Designing a minibinder against a metallopeptidase family protein

The target was a metallopeptidase family protein from Acidobacteriota, possibly a single domain of it.

Target sequence: MTRASRIPPREFESLVEEALAAVPERFRRYLENVVVVVEEEPSDEDFGETDTPDDHELFGIFRGAPYFDRQRFISDLPGQIAVFRGPILRSCETRGEAVREIRDTVVHELGHVLGLDDEEMPY

Starting binder, a helical miniprotein of 63 residues: PPEKLADFEFLFRISEFAEKRGPKYAKYGDLIIEMLEQGKSPSEILEDPTIQEGYEEVKKAQQ

Structure prediction before any mutation:
């Protein structure tokens, strides 16, 4: 049994790439102008941007304008999804749990790419 | 509330199901994308009868 804490940065990056490759083809257009990066820890600004309490872990963040805003308002700047290795590995005991958490994080951040958030809002 | 993102996650799972099962199920994924492009919320999309059919198919597949 491989413990999640033993997943090195390069292997973690490969797991993120696998999660991205599993995204259904129909959703891949929304990631075409999005850079996905692995970062070790969120910053204080990341906690502020997501309204995450400082006693909670933050597994990922989307930075940039949502897809539908970029399509309509002539921005070539890519959006960015950051996946945070430290928080995810601390929350998981096994490699299998880490794989599932990475996949869940990618899907969650794709929702933010599409302009969705964790609060109920009219559309 | 978190259920707005949770509704998106269900739509995402329906799209995963459609892709894995082949062209017969393509209508669910295609409609989800069409409705998102129209600006509908995940909750509104889940209320669509065709999407509800797809949701039931995912539930059956999960056993």
């Amino acid at each position: 049994m491989t413990r999640a804490s033993r997943i090195p940065p390069r292997e973690f990056e490969s797991l993120v790439e696998e999660a991205l490759a599993a995204v259904p083809e129909r959703f891949r257009r929304y990631l075409e102008n999005v850079v996905v990066v692995v970062e070790e820890e969120p910053s204080d600004e990341d906690f502020g941007e997501t309204d995450t309490p400082d006693d909670h872990e933050l597994f990922g963040i989307f930075r940039g304008a949502p897809y539908f805003d970029r399509q309509r308002f002539i921005s070539d700047l890519p959006g960015q999804i950051a996946v945070f290795r430290g928080p995810i590995l601390r929350s998981c005991e096994t490699r299998g749990e880490a794989v599932r958490e990475i996949r869940d994080t990618v899907v969650h951040e794709l929702g933010h790419v599409l302009g969705l958030d964790d609060e109920e809002m009219p559309y | 509330p978190p259920e707005k993102l949770a509704d998106f996650e269900f739509l995402f799972r329906i799209s995963e199901f459609a892709e894995k099962r082949g062209p017969k199920y393509a209508k669910y994924g295609d409609l989800i994308i069409e409705m998102l492009e129209q600006g509908k919320s995940p909750s509104e999309i889940l209320e669509d009868p065709t999407i509800q059919e797809g949701y039931e198919e995912v539930k059956k597949a999960q056993q």

The target's site was built from helices and adjoining loops. It had a nonpolar stretch formed by V23, P24, F27, V107, L110, G111, L114 and L116, bordered by R26, R29 and Y30 in one region and by H108, H112, D118 and E119 in another. The binder met it mainly with its first two helices.

All structures and binding outcomes here were computational predictions, and none was measured. Each trial made two edits to the best design so far, called the reference, so an outcome belonged to the pair. Edit positions always refer to the binder.

Trial 1 changed E to D at position 9 and E to R at position 19, both in the first helix. Binder E9 had grazed target V107 and H108, while binder E19 had rested on target P24 and hydrogen bonded to the backbone of E25. Predicted affinity decreased sharply, and the starting design remained the reference. The variant could not be placed reliably on the target. Arginine may have suited the neighborhood of target R26 poorly, but the shorter acid at position 9 could also have mattered.

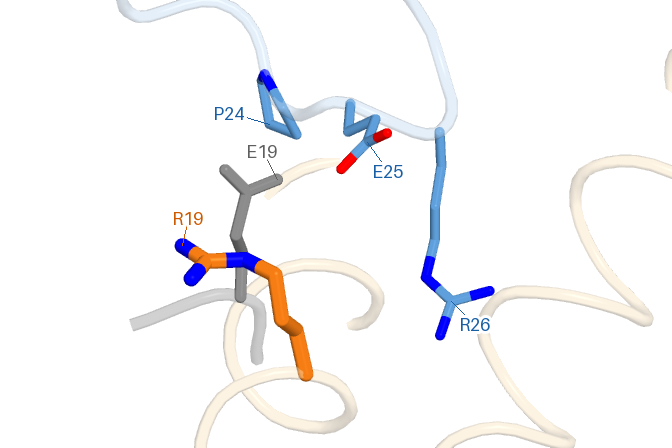
E to R at position 19 near target P24, E25 and R26, with the old side chain gray, the new one orange and target residues blue. These views use one predicted model apiece and draw its polar contacts as dashes; the text counts only contacts that most of the models share.

Trial 2 changed L to M at position 5 and I to K at position 32. The leucine, in the first helix, had lain against target L116 and D118, and the isoleucine, in the second, had only brushed target F27. The pair was predicted to be very harmful and was dropped. No dependable pose emerged. One possibility was that a charge at position 32 disturbed nonpolar packing beside F27.

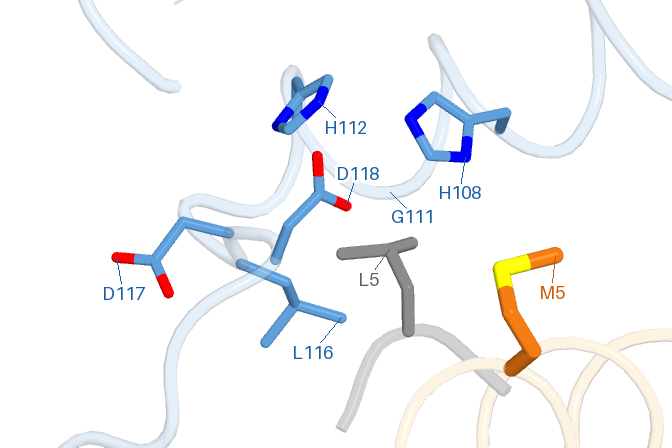
L to M at position 5, laid onto the earlier design's pose, with target H108, G111, H112 and L116 to D118.

Trial 3 changed E to W at position 9 and P to Y at position 42. The glutamate had been at the fringe of target V107 and H108, and the proline, in the third helix, had contacted target L116. Predicted affinity decreased, so neither edit was kept. With the pose again uncertain, crowding by either large ring was only a guess.

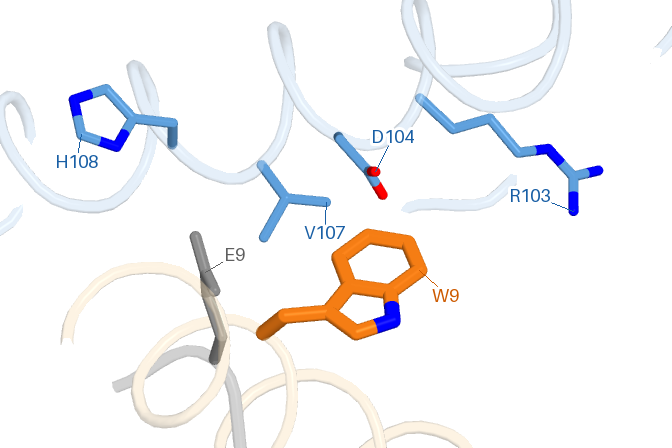
E to W at position 9, with target R103, D104, V107 and H108.

Trial 4 changed F to Y at position 12 and I to V at position 51. Binder F12, in the first helix, had sat against target V23, P24, F27, V107 and L110, whereas binder I51, in the fourth, had no lasting target contact. A large increase in predicted affinity made this the new reference. Tyrosine kept the same partners, and valine stayed off the interface. Elsewhere, binder L5 gained target G111 and binder S15 lost target P24. These small shifts did not explain so large a gain, and neither edit could be credited alone.

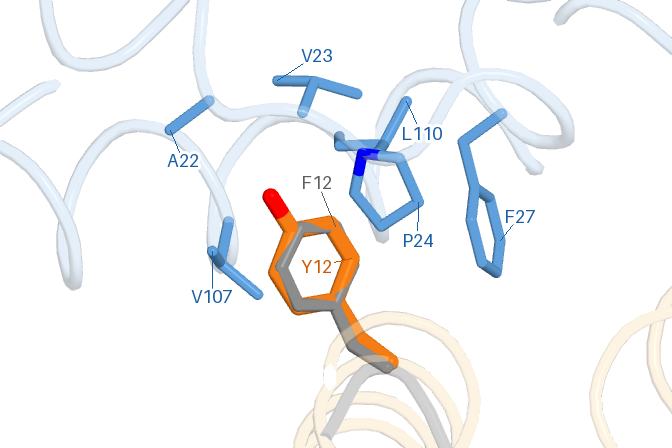
F to Y at position 12, with target A22, V23, P24, F27, V107 and L110.

Trial 5 changed L to M at position 5 and R to K at position 13. In the reference, the leucine had contacted target H108, G111, H112, L116 and D118, and the arginine had made no regular contact. The edits were predicted to be helpful, and both were carried forward. Methionine held the same partners except D118, while lysine stayed clear of the target. A flexible, unbranched chain may have fitted better over G111, which has no side chain. The result also cast suspicion on the lysine at position 32 in trial 2, although the background had differed.

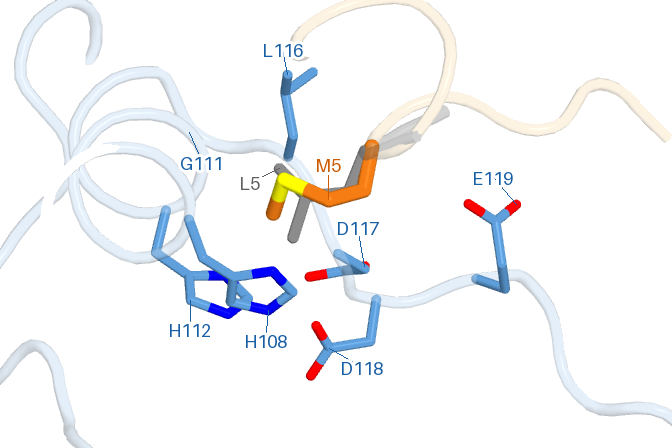
L to M at position 5, with target H108, G111, H112 and L116 to E119.

Trial 6 changed E to K at position 3 and S to V at position 15. The glutamate, in the opening loop, had skimmed target E119, and the serine, in the first helix, had touched target F27. Predicted affinity increased, and the variant became the reference. Valine reached target P24 and R26 as well as F27, while lysine made no persistent contact. Binder E16 picked up target P24, and binder L36 left target F27. Covering nonpolar surface with valine was a plausible benefit, as was removing an acid near E119.

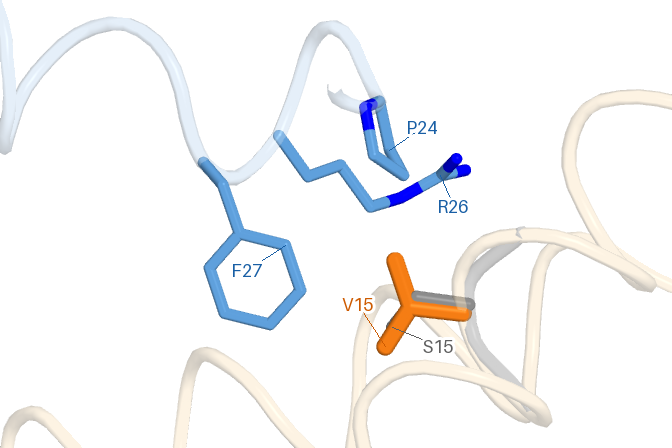
S to V at position 15, with target P24, R26 and F27.

Trial 7 changed P to L at position 2 and F to L at position 8. The proline had stayed off the target, while binder F8, in the first helix, had nestled among target F27, L110, G111, L114 and L116. Predicted affinity fell steeply, and the reference stood. Leucine at position 2 found no partner, and leucine at position 8 retained only L116. A hydrogen bond that the reference made from binder E9 to target H108 also disappeared. Leucine was probably too small to span the space the ring had filled.

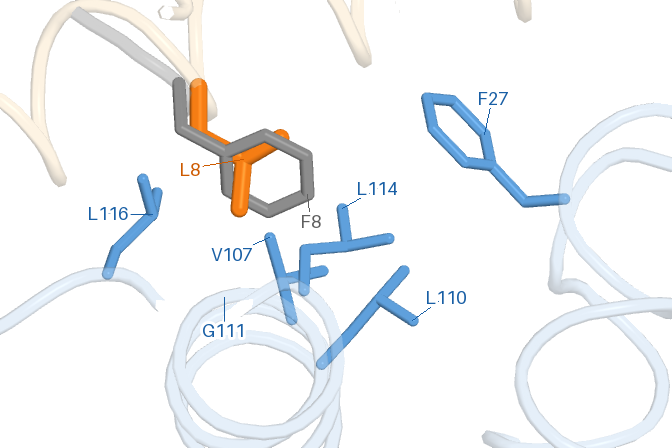
F to L at position 8, with target F27, V107, L110, G111, L114 and L116.

Trial 8 changed M to F at position 5 and E to Q at position 19. Methionine had covered target H108, G111, H112 and L116, and glutamate had contacted target P24 and the E25 backbone. This combination was predicted to be harmful and was set aside. Glutamine preserved the glutamate's contacts, but phenylalanine had no stable hold on the target, and binder E9 lost its bond to H108. The rigid ring apparently could not settle where methionine had.

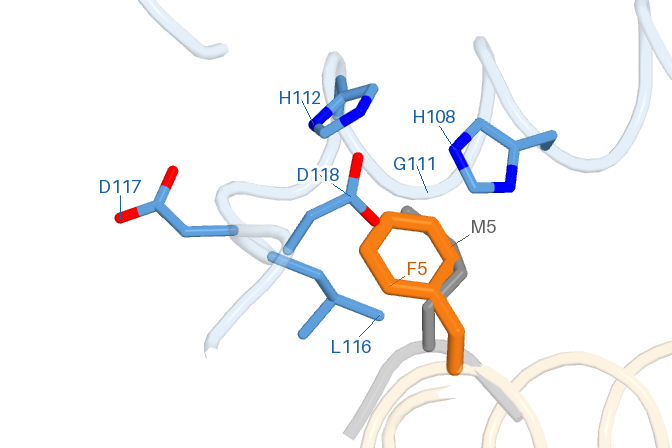
M to F at position 5, with target H108, G111, H112 and L116 to D118.

Trial 9 changed K to A at position 4 and G to W at position 29. The loop lysine had lightly touched target L116 and E119, and the glycine, in the second helix, had just reached target R26. The result was a large decrease in predicted affinity, and both edits were discarded. Alanine still grazed L116, tryptophan leaned on R26, and binder E19 gained a hydrogen bond to the R26 backbone. The added contacts did not account for the decrease, though so bulky a replacement for glycine might have strained the binder.

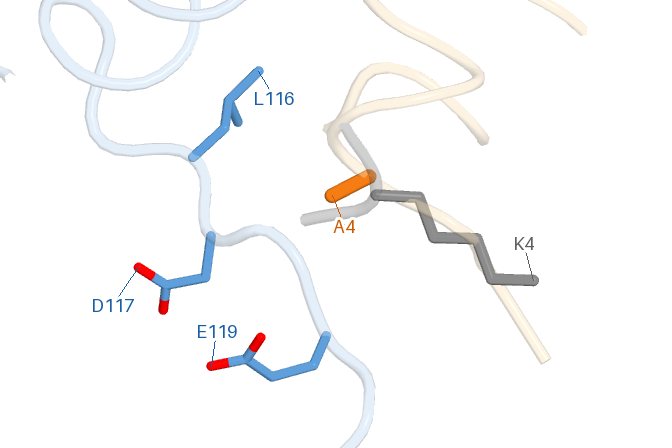
K to A at position 4, with target L116, D117 and E119.

Trial 10 changed A to R at position 6 and F to Y at position 8. Alanine had lacked a target partner, and phenylalanine had contacted target F27, L110, G111, L114 and L116. The pair was predicted to be harmless, with no clear gain, so the reference was retained. Arginine stayed off the target. Tyrosine traded L110 for V107 and hydrogen bonded to the backbones of V107 and G111. Burying a hydroxyl costs its interactions with water, which the new bonds may only have repaid.

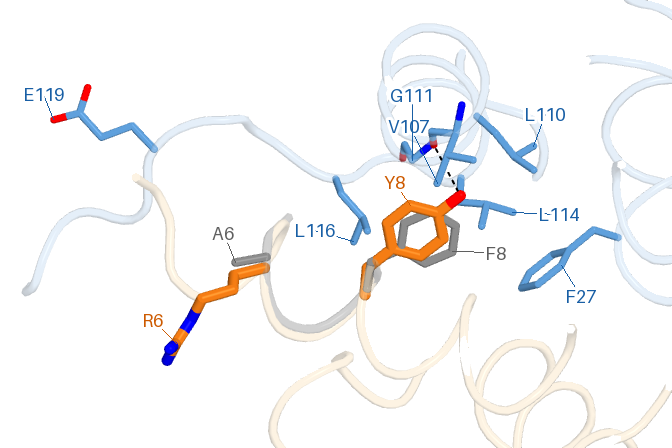
F to Y at position 8 and A to R at position 6, with target F27, V107, L110, G111, L114, L116 and E119.

Trial 11 changed E to I at position 16 and P to L at position 42. The glutamate, in the first helix, had rested on target P24, and the proline on target L116. Predicted affinity decreased greatly, and the variant was dropped. Both new residues kept those partners, though binder E9 lost its bond to target H108. The contacts otherwise gave little explanation.

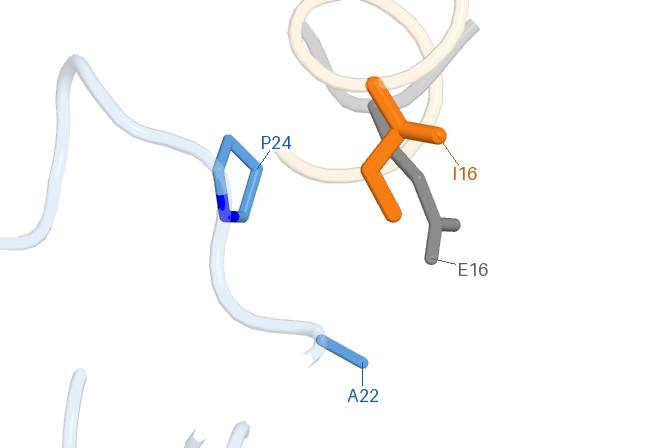
E to I at position 16, with target A22 and P24.

Trial 12 changed M to L at position 5 and I to M at position 33. Methionine had lain across target H108, G111, H112 and L116, and isoleucine, in the second helix, against target R26 and F27. Predicted affinity went down, leaving the reference in place. Leucine lost H112, the new methionine added target Y30, and binder K4 settled onto target L116. Together with trial 5, this suggested a preference for methionine at position 5, although neither trial isolated it.

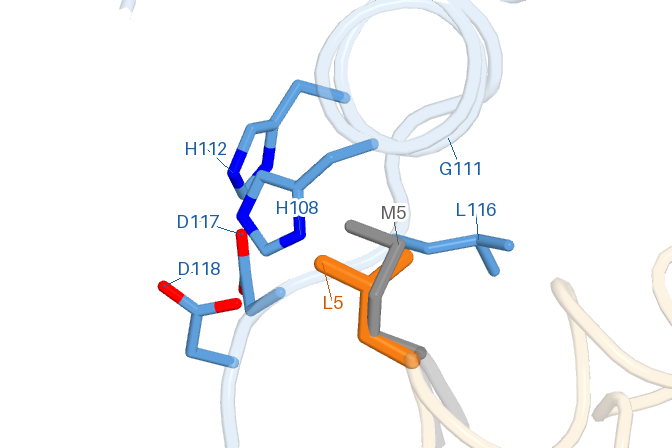
M to L at position 5, with target H108, G111, H112 and L116 to D118.

Trial 13 changed F to I at position 8 and D to N at position 30. The ring had occupied the space among target F27, L110, G111, L114 and L116, and the aspartate, in the second helix, had formed a salt bridge with target R26. The edits were predicted to be strongly harmful and were not adopted. No reliable pose was found. Losing either the aromatic packing or the charge pair could have been responsible.

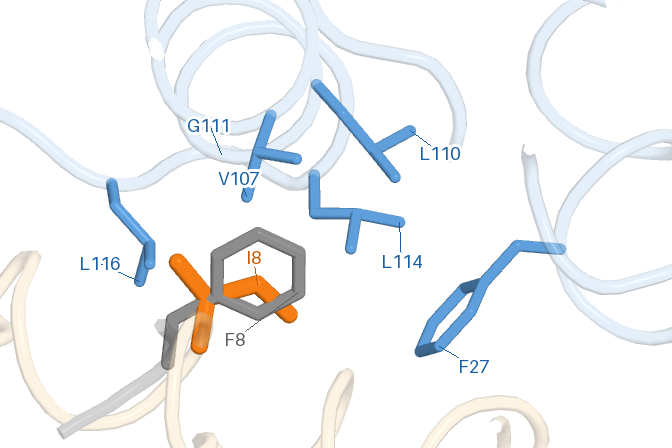
F to I at position 8, with target F27, V107, L110, G111, L114 and L116.

Trial 14 changed I to D at position 33 and P to R at position 42. Isoleucine had packed against target R26 and F27, and proline against target L116. Predicted affinity dropped heavily, so the reference held. Aspartate made a salt bridge with R26 and a hydrogen bond to target Y30 but left F27, while arginine only grazed target E119. The binder shifted, pulling its M5 off target G111, H112 and L116 and bringing its E9 near the like-charged target D104. New polar bonds seemingly could not make up for the lost nonpolar packing.

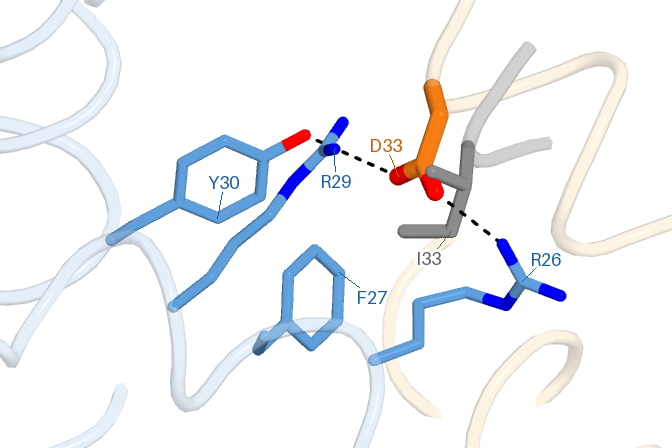
I to D at position 33, with target R26, F27, R29 and Y30.

Trial 15 changed Y to E at position 12 and K to I at position 13. Tyrosine had contacted target P24, F27, V107 and L110, and lysine had no consistent partner. The pair was predicted to be highly harmful and was rejected. The variant had no trustworthy pose, most likely because a charge had replaced a ring facing nonpolar surface.

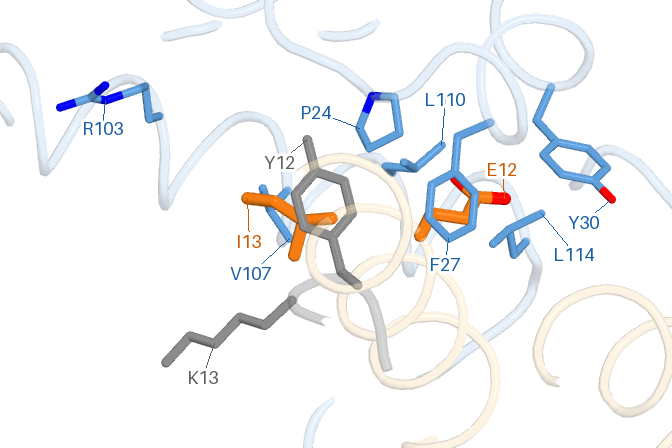
Y to E at position 12 and K to I at position 13, laid onto the earlier design's pose, with target P24, F27, Y30, R103, V107, L110 and L114.

Trial 16 changed K to S at position 3 and P to L at position 42. Lysine had made no steady contact, and proline had touched target L116. Predicted affinity decreased, and neither edit was kept. Serine brushed target D118 and E120, and leucine maintained the L116 contact. The lysine's charge may have helped at a distance near these acids, but the leucine, shared with trial 11, was also a suspect.

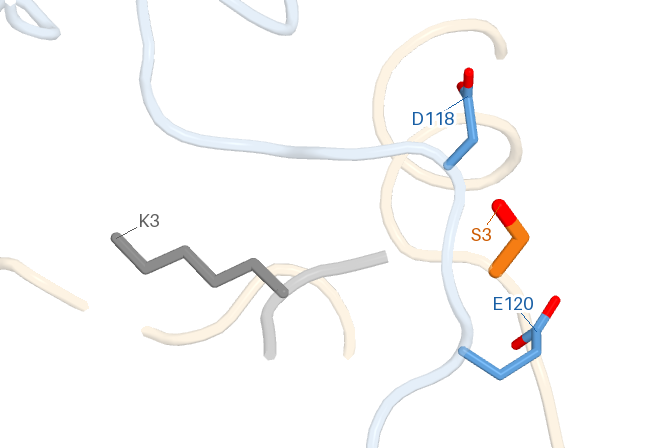
K to S at position 3, with the old binder laid onto the new pose, beside target D118 and E120.

Trial 17 changed K to E at position 4 and A to I at position 26. Lysine had skimmed target L116 and E119, and alanine, in the second helix, had skimmed target R26. Predicted affinity was essentially unchanged, as was the reference. Glutamate lightly touched L116, and isoleucine R26. Both positions seemed peripheral, and tolerance of a charge reversal at position 4 pointed toward the tryptophan as the problem in trial 9.

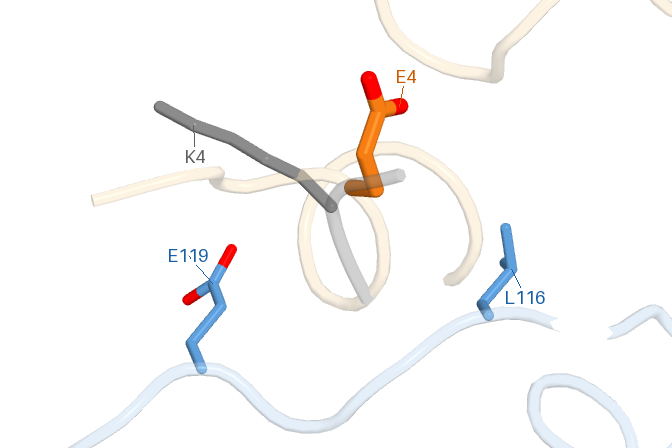
K to E at position 4, with target L116 and E119.

Trial 18 changed Y to L at position 12 and I to L at position 33. Tyrosine had covered target P24, F27, V107 and L110, and isoleucine target R26 and F27. A large decrease in predicted affinity ruled the pair out. Leucine at position 12 kept only P24 and V107, and leucine at position 33 exchanged F27 for target Y30. Binder L36 moved onto F27, and binder E16 left P24. Withdrawal of both edited side chains from F27 was a likely cause.

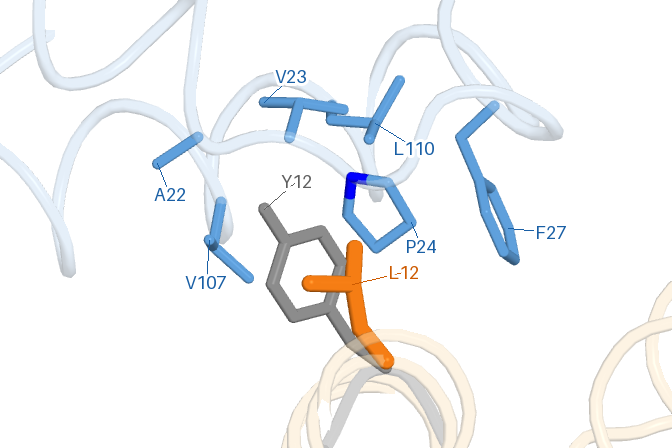
Y to L at position 12, with target A22, V23, P24, F27, V107 and L110.

The best design overall was the one from trial 6. It carried binder K3, M5, Y12, K13, V15 and V51, had a confidently modelled interface, and showed a large increase in predicted affinity over the start.

Final sequence: PPKKMADFEFLYKIVEFAEKRGPKYAKYGDLIIEMLEQGKSPSEILEDPTVQEGYEEVKKAQQ

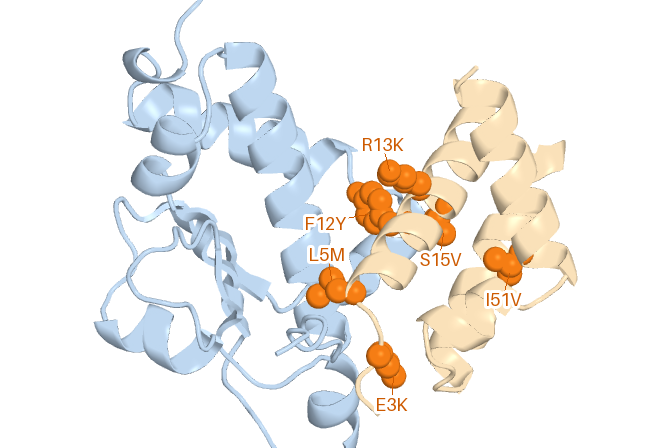
The final complex, with the target pale blue, the binder pale orange and side chains that differ from the start as orange spheres.

Although no edit was tested alone, the predictions favored a binder with aromatic rings at positions 8 and 12, flanking target F27. Phenylalanine or tyrosine served at position 8, toward target G111, L114 and L116, and tyrosine was the best found at position 12, toward target P24, V107 and L110. They also favored flexible methionine at position 5 over target G111 and H112, with valine at 15 and isoleucine at 33 against target F27.

Around that core, the favored design kept acids at the rim: binder E9 bonded to target H108, binder E19 to the target E25 backbone, binder D30 paired with target R26, and binder E37, never edited, with target R29 and Y30. Proline remained at position 42 against target L116, and every variant replacing it had lower predicted affinity. The predictions argued against aliphatic side chains at 8 or 12, a charge at 12 or 33 and a ring at 5, and more tentatively against a charge at 32 or great bulk at 29.